Student: The target is an SsgA family sporulation and cell division regulator from Nakamurella, and the design is an 88-residue helical minibinder.

Target sequence: MTPQPVTAQRHRTVVATTVMTLVTDGGDVPVDADLQFHTRDPFAVRMVFSIPGAAGVEWVFGRQLLVDGVDRPAGTGDVQLFPCEDVVILELDSPAGRARLLADRSAMTAFVRDTLDAVELGAEDVYFDIDREIDRLLAESLPGTALS

Starting binder sequence: MSLREEFIEELAEKTKEAIDDYAERTGKDTSESREVARKLIEAQRRGDREAIREVLLYALRSRSTFLILLMRYILEAFREIRRRLRAR

A model of the two together, with the target as the first chain:
């Protein structure tokens, strides 16, 4: 068995803040959105939505969903993105109901580009140690075998 | 049942429970998530490293937020199962 390479990649965080518009039947509400991408978790993007006086609500999105969604309609299931002119429409589906948020398209595009500068598409496994996770899965399913 | 079989069975149970809970709460179609989970469990049973890699990368690169969250949940649940069974 060959030795594993020494040391993992240096990790960084990409952050952006923006204000989105939550569309409701009672009118539009401004919502603060904190966008985060961590190279340690390179397949996902985190968005924390908050209004004054309330705890933030965190959503985790696939990074690929955002990469696609700033340029063309993207997503199936709980999160769908629709770029339209200078906004991206986010439709979020939760047990509490469906929410529609309007995000500034250039801000979303800049954030997506910054995540791609940090970790190229297809290079995620340089930062996410998928081989280590596979080793763990196989070691636990074969408990007489040690992996180092 | 061997310890290996215990790990795989418990992981399969936790995975099914997570998918069932999501389907009950949301009414959403979960057929893709169930197929991906089935493929992962079968690959684990075979010890098929490349099949496991393929399924994990497929799920983690998905446009489906639930599928991404499910795979992250499975990896964390596996760490917890490992910790508990090694303590015996």

What is the site like?

Tutor: The target offers hydrophobic surface around F43, V60 and F128, and along a helix bearing I130, I134, L137 and L138. Its charged residues here are mostly acidic, including D78, D93, E124, D131 and D135, though R46 and R136 are basic. The binder meets it mainly with helices 3 and 4. All structures and binding effects here are computed, not measured, and may be mistaken.

Student: With the starting binder as our working design, how would R53F change the interaction?

Tutor: It is predicted to weaken it. Binder R53, in helix 3, lies against target I130 and I134 and forms a salt bridge with D131. Phenylalanine cannot pair with that acid, which may explain the loss, but the variant has no reliable modelled pose.

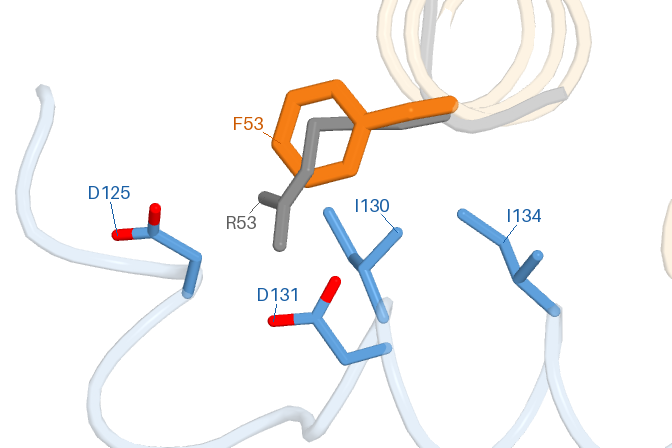
R53F near target I130, D131 and I134, with the old side chain gray, the new one orange and target residues blue. Dashes in these pictures mark polar contacts in a single prediction; only those that persist from model to model count as bonds in the text.

Student: What's the binding outcome of L60I?

Tutor: A predicted reduction. Binder L60, also in helix 3, rests against target F43 and F128. Isoleucine is just as greasy but branches closer to the backbone, so it may fit those rings less well. Its contacts are unknown, because the variant cannot be placed with confidence.

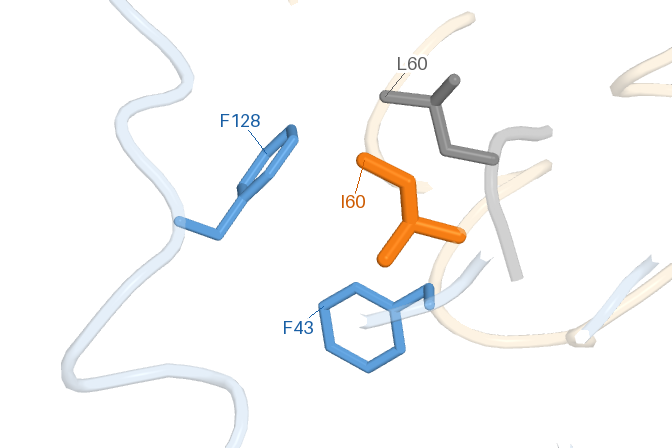
L60I beside target F43 and F128.

Student: True or false: R61A would cost the binder some of its binding.

Tutor: True, binding is predicted to fall. Binder R61, at the end of helix 3, leans on target F43 and pairs with E124. Alanine is probably too short for the ring and has no charge for the acid, although the modelled complex is too uncertain to show this.

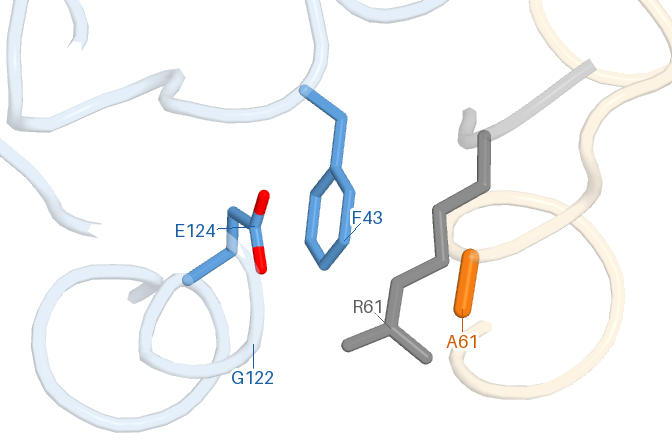
R61A with target F43, G122 and E124.

Student: Does the S64N variant lose or gain affinity relative to the working design?

Tutor: It gains a great deal of predicted affinity and becomes the working design. Binder S64, in the loop before helix 4, has no steady contact, and asparagine only grazes target T76 and G77.

Elsewhere, binder R63 gains a backbone hydrogen bond with target T76, and binder F7 reaches target A139 and L142, while binder I68 and L75 ease away from target G62 and E133, respectively. Asparagine may favor a loop shape that seats the binder better.

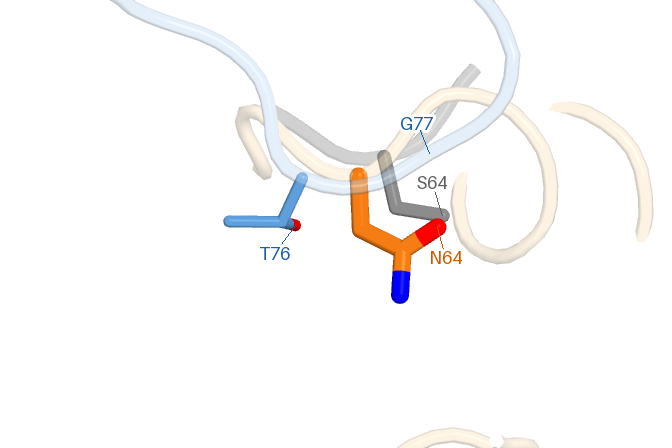
S64N next to target T76 and G77.

Student: Would swapping the working design for the variant with L3G and L40Y improve our hit?

Tutor: No, a large predicted setback. Binder L3, in helix 1, brushes target L142 and P143, and binder L40, in helix 2, brushes target L137. Such light contacts don't explain the drop, and the variant has no dependable pose. Glycine might loosen its helix, or tyrosine might crowd the fold, but neither substitution is tested alone.

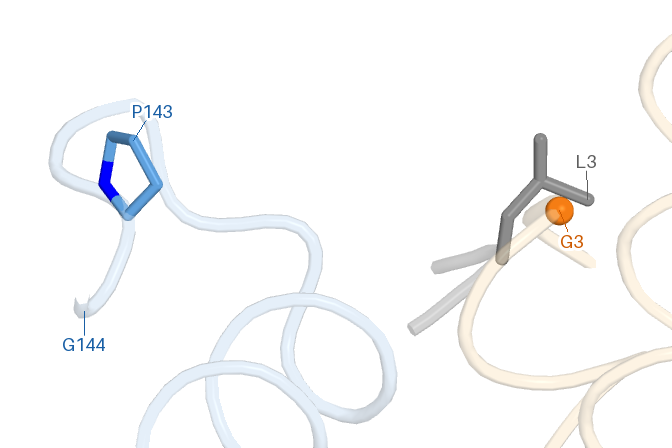
L3G near target P143 and G144.

Student: After R49P, does the binder bind more or less avidly?

Tutor: Less avidly, by prediction. Binder R49, in helix 3, forms salt bridges with target D131, D135 and E140 and lies across I134 and L138. Proline gives up the bridges and scarcely reaches the hydrophobic pair. That probably outweighs the contacts gained elsewhere, such as binder I52 against target L137.

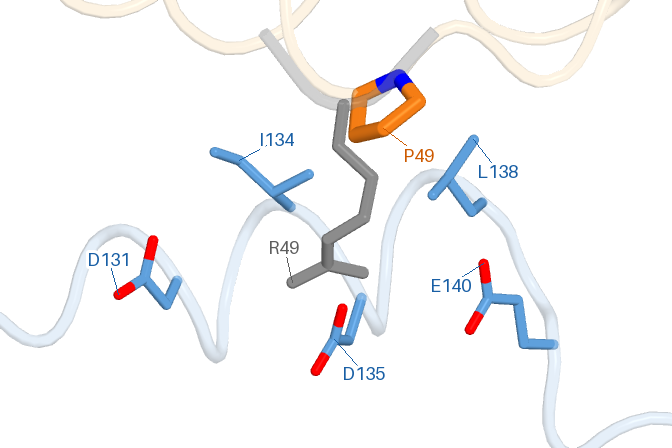
R49P among target D131, I134, D135, L138 and E140.

Student: How would R61Y together with I68F change the interaction?

Tutor: They are predicted to strengthen it greatly, and both join the working design. At binder position 61, tyrosine keeps the contact with target F43 and trades the E124 salt bridge for a hydrogen bond and close packing. It also meets target Q64 and hydrogen bonds to the G122 backbone.

In helix 4, binder I68 only skims target F61 and G62, whereas phenylalanine settles against those and F43 and A44. The larger ring seems to fill spare room, though this variant alone cannot divide the credit.

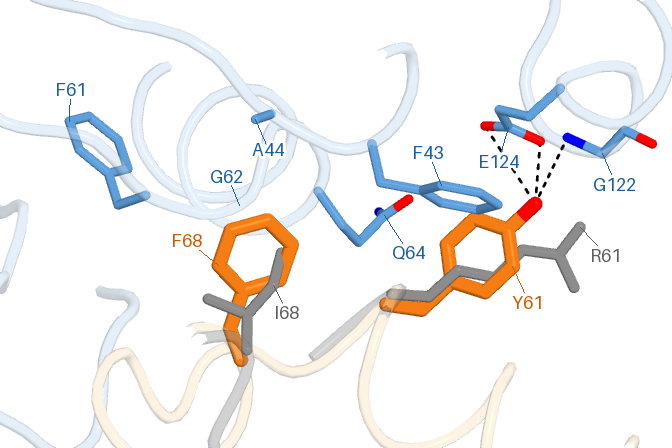
R61Y and I68F with target F43, A44, F61, G62, Q64, G122 and E124.

Student: What's the binding outcome of I52V?

Tutor: No meaningful predicted shift, so I52 stays. This helix 3 residue sits against target I134 and L138. Valine keeps both and adds target L137, which binder L56 meanwhile lets go. A slightly smaller hydrophobic side chain appears sufficient.

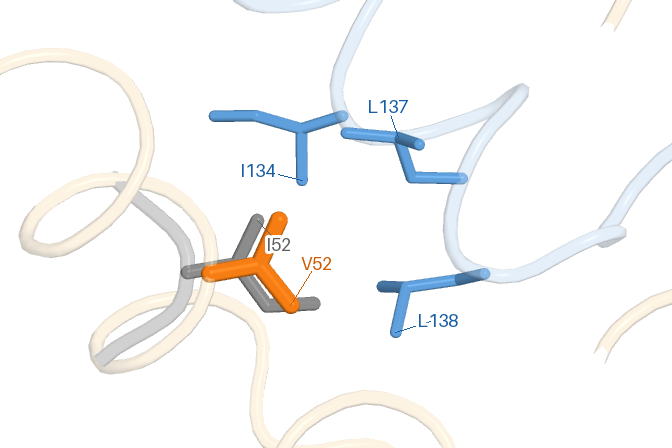
I52V beside target I134, L137 and L138.

Student: True or false: R25K with R49Y would cost the binder some binding.

Tutor: False; predicted binding is retained, though the pair is not adopted. Binder R25, in helix 1, hardly reaches target P95, and lysine makes no lasting contact. At binder position 49, tyrosine loses the salt bridges but still covers target I134 and L138 and hydrogen bonds to D131. Set beside proline, this suggests that charge is dispensable there if packing, a polar contact and the helix survive.

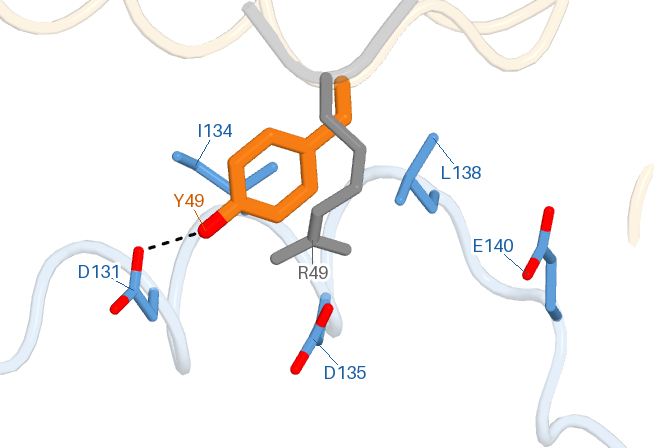
R49Y among target D131, I134, D135, L138 and E140.

Student: Does the F68S variant lose or gain affinity?

Tutor: It loses predicted affinity, so F68 stays. The binder's ring spans target F43, A44, F61 and G62, while small, polar serine just grazes G62. Binder N64 gains a hydrogen bond to the target T76 backbone, and binder T65 meets target F61, but these apparently cannot replace the lost hydrophobic packing.

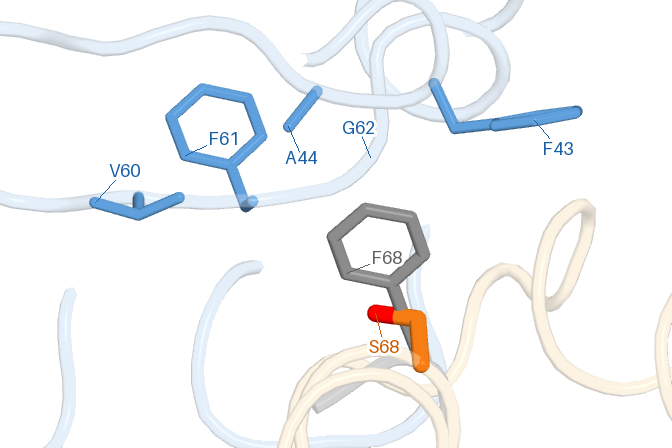
F68S with target F43, A44, V60, F61 and G62.

Student: Would moving to the variant with K28H and L85I improve our hit?

Tutor: No, it is predicted to be a lateral change, and neither is kept. Binder K28, in a loop, forms salt bridges with target D78 and D93. Histidine instead lies against G77 and D93 and hydrogen bonds to the latter, perhaps an even trade. In helix 4, binder L85 has no regular partner, and isoleucine only brushes target L142.

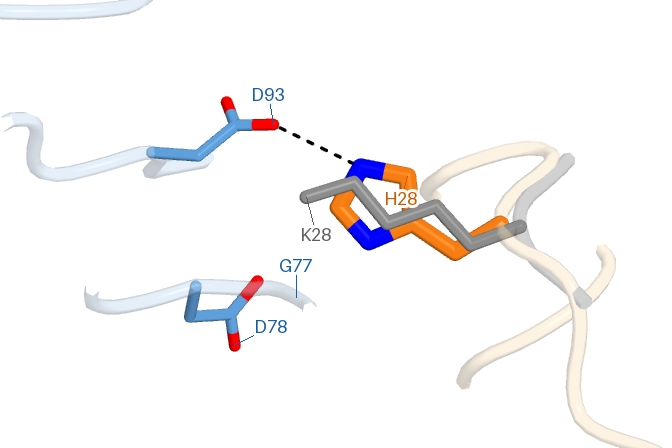
K28H near target G77, D78 and D93.

Student: After R82E, does the binder bind more or less avidly?

Tutor: Apparently neither; computed binding looks unchanged, and R82 stays. Either side chain at this helix 4 position hydrogen bonds to target S141 and touches L142. Glutamate adds a salt bridge with target R136, but such a pair may be worth little where water competes for both charges.

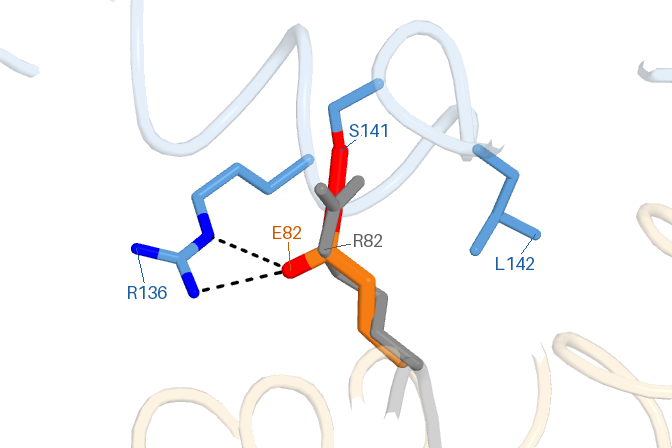
R82E beside target R136, S141 and L142.

Student: How would F78A change the interaction?

Tutor: It is expected to strengthen it, and it enters the working design. Binder F78, in helix 4, rests on target R136, and alanine still does. Binder R79 now also lies against that arginine, while binder R82 loses its hydrogen bond to target S141. Removing the bulky ring may let the helix settle more comfortably, though the contacts explain the gain only in part.

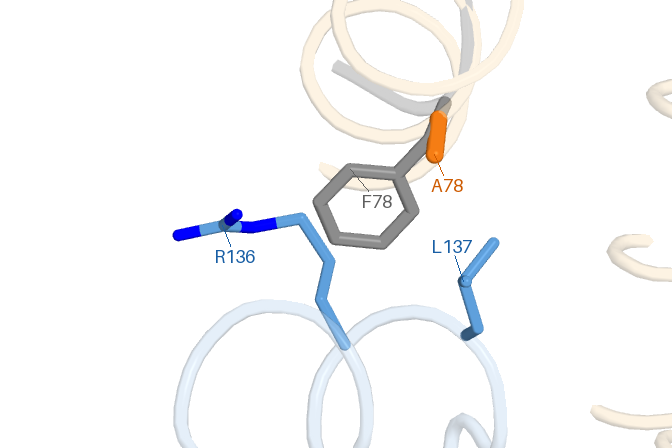
F78A next to target R136 and L137.

Student: What's the binding outcome of Y61R?

Tutor: No meaningful shift is predicted, so Y61 stays. Restoring arginine gives up the contacts with target Q64 and G122, keeps F43 and regains the E124 salt bridge. Both residues can reach the ring and the acid, which alanine presumably cannot. This suggests that I68F supplies most of the earlier paired gain, although the binder now also carries A78.

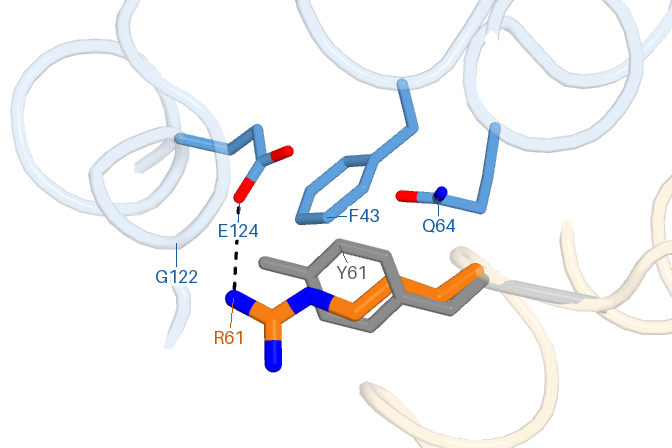
Y61R with target F43, Q64, G122 and E124.

Student: True or false: L56I would cost the binder some binding.

Tutor: False; modelled binding holds level, and L56 is kept. This helix 3 leucine contacts target I130 and L137, and isoleucine keeps both while reaching F128. The same exchange is unfavorable at binder position 60, so the fit at 56 seems more forgiving of shape.

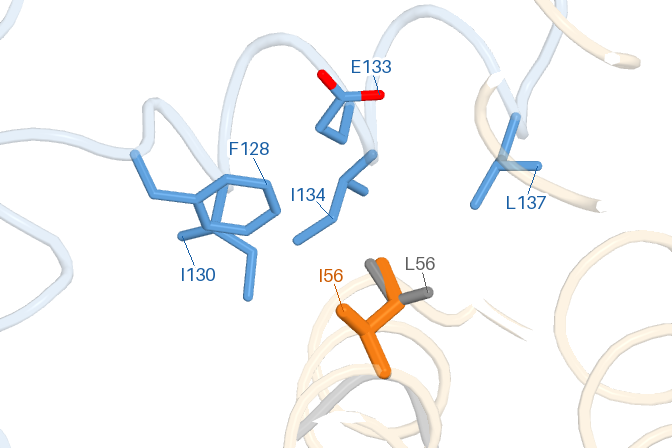
L56I among target F128, I130, E133, I134 and L137.

Student: Does the variant with L3V and L75R lose or gain affinity?

Tutor: Neither, by prediction, so it is set aside. Binder L3 has no steady contact in the working design, while valine meets target L142 and P143. Binder L75, in helix 4, lies against target F128 and L137. Arginine keeps F128, probably through its hydrocarbon stem, and exchanges L137 for a salt bridge with E133. Binder R4 also loses its hydrogen bond to the target L138 backbone, so gains and losses may cancel.

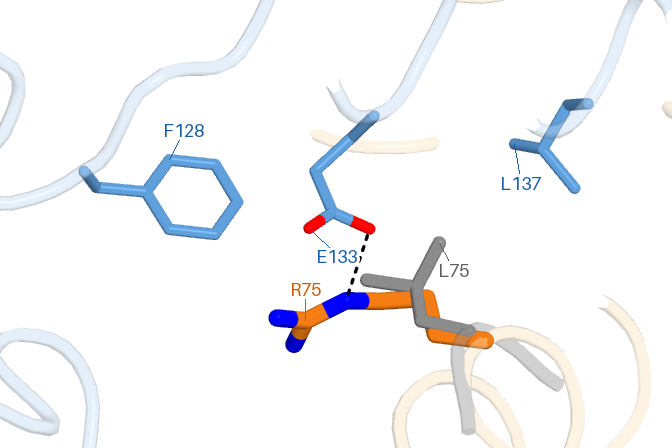
L75R near target F128, E133 and L137.

Student: Would swapping the working design for the L3F variant improve our hit?

Tutor: No, the prediction is a sideways move, and L3 remains. Phenylalanine reaches target A139 where leucine has no stable partner. A contact so near the binder's tip may be too peripheral to matter.

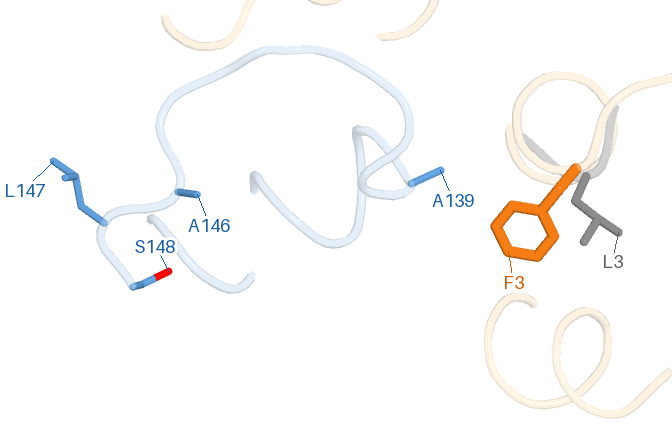
L3F with target A139, A146, L147 and S148.

Student: After Y22H, does the binder bind more or less avidly?

Tutor: Neither, it seems; predicted binding is about the same, and Y22 stays. This helix 1 tyrosine lies against target D78 and hydrogen bonds to it, while the shorter histidine scarcely reaches it. Either that bond contributes little, or the renewed hydrogen bond from binder R82 to target S141 offsets it.

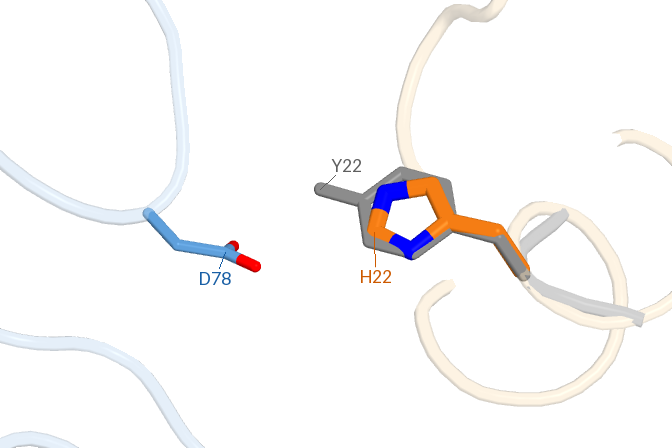
Y22H beside target D78.

Student: Which design comes out best overall?

Tutor: The one carrying S64N, R61Y, I68F and F78A. It is predicted to bind far better than the start, and its interface is modelled with confidence.

Its sequence: MSLREEFIEELAEKTKEAIDDYAERTGKDTSESREVARKLIEAQRRGDREAIREVLLYALYSRNTFLFLLMRYILEAAREIRRRLRAR

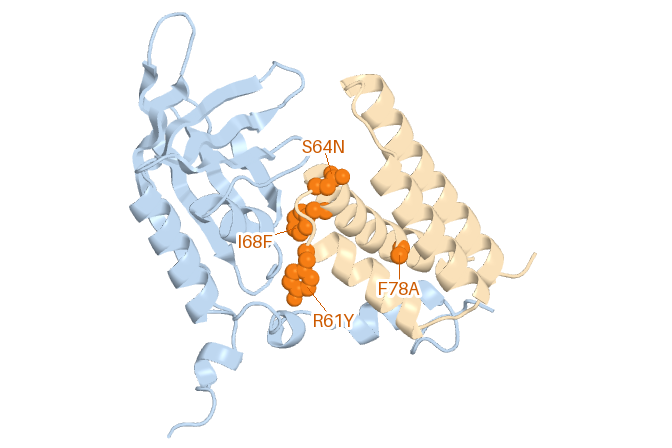
The whole final complex, with the target pale blue, the binder pale orange and side chains that differ from the start as orange spheres.

Student: What does this target want from a binder?

Tutor: The predictions favor a hydrophobic center with polar partners for the surrounding acids. Around target F43, they favor leucine at binder position 60, phenylalanine at 68, and tyrosine or arginine at 61 to reach target E124 as well. Along the target helix from I130 to L138, they favor aliphatic side chains at binder positions 52 and 56, arginine at 53, and a residue at 49 that both packs and bonds to target D131. They also prefer asparagine in the binder's loop at 64 and alanine over phenylalanine at 78.

The substitutions to avoid, on these predictions, are R49P, R53F, L60I, R61A, F68S and the combination of L3G with L40Y. Extra contacts at the margins, as with L3F or R82E, are tolerated but bring no expected gain in binding.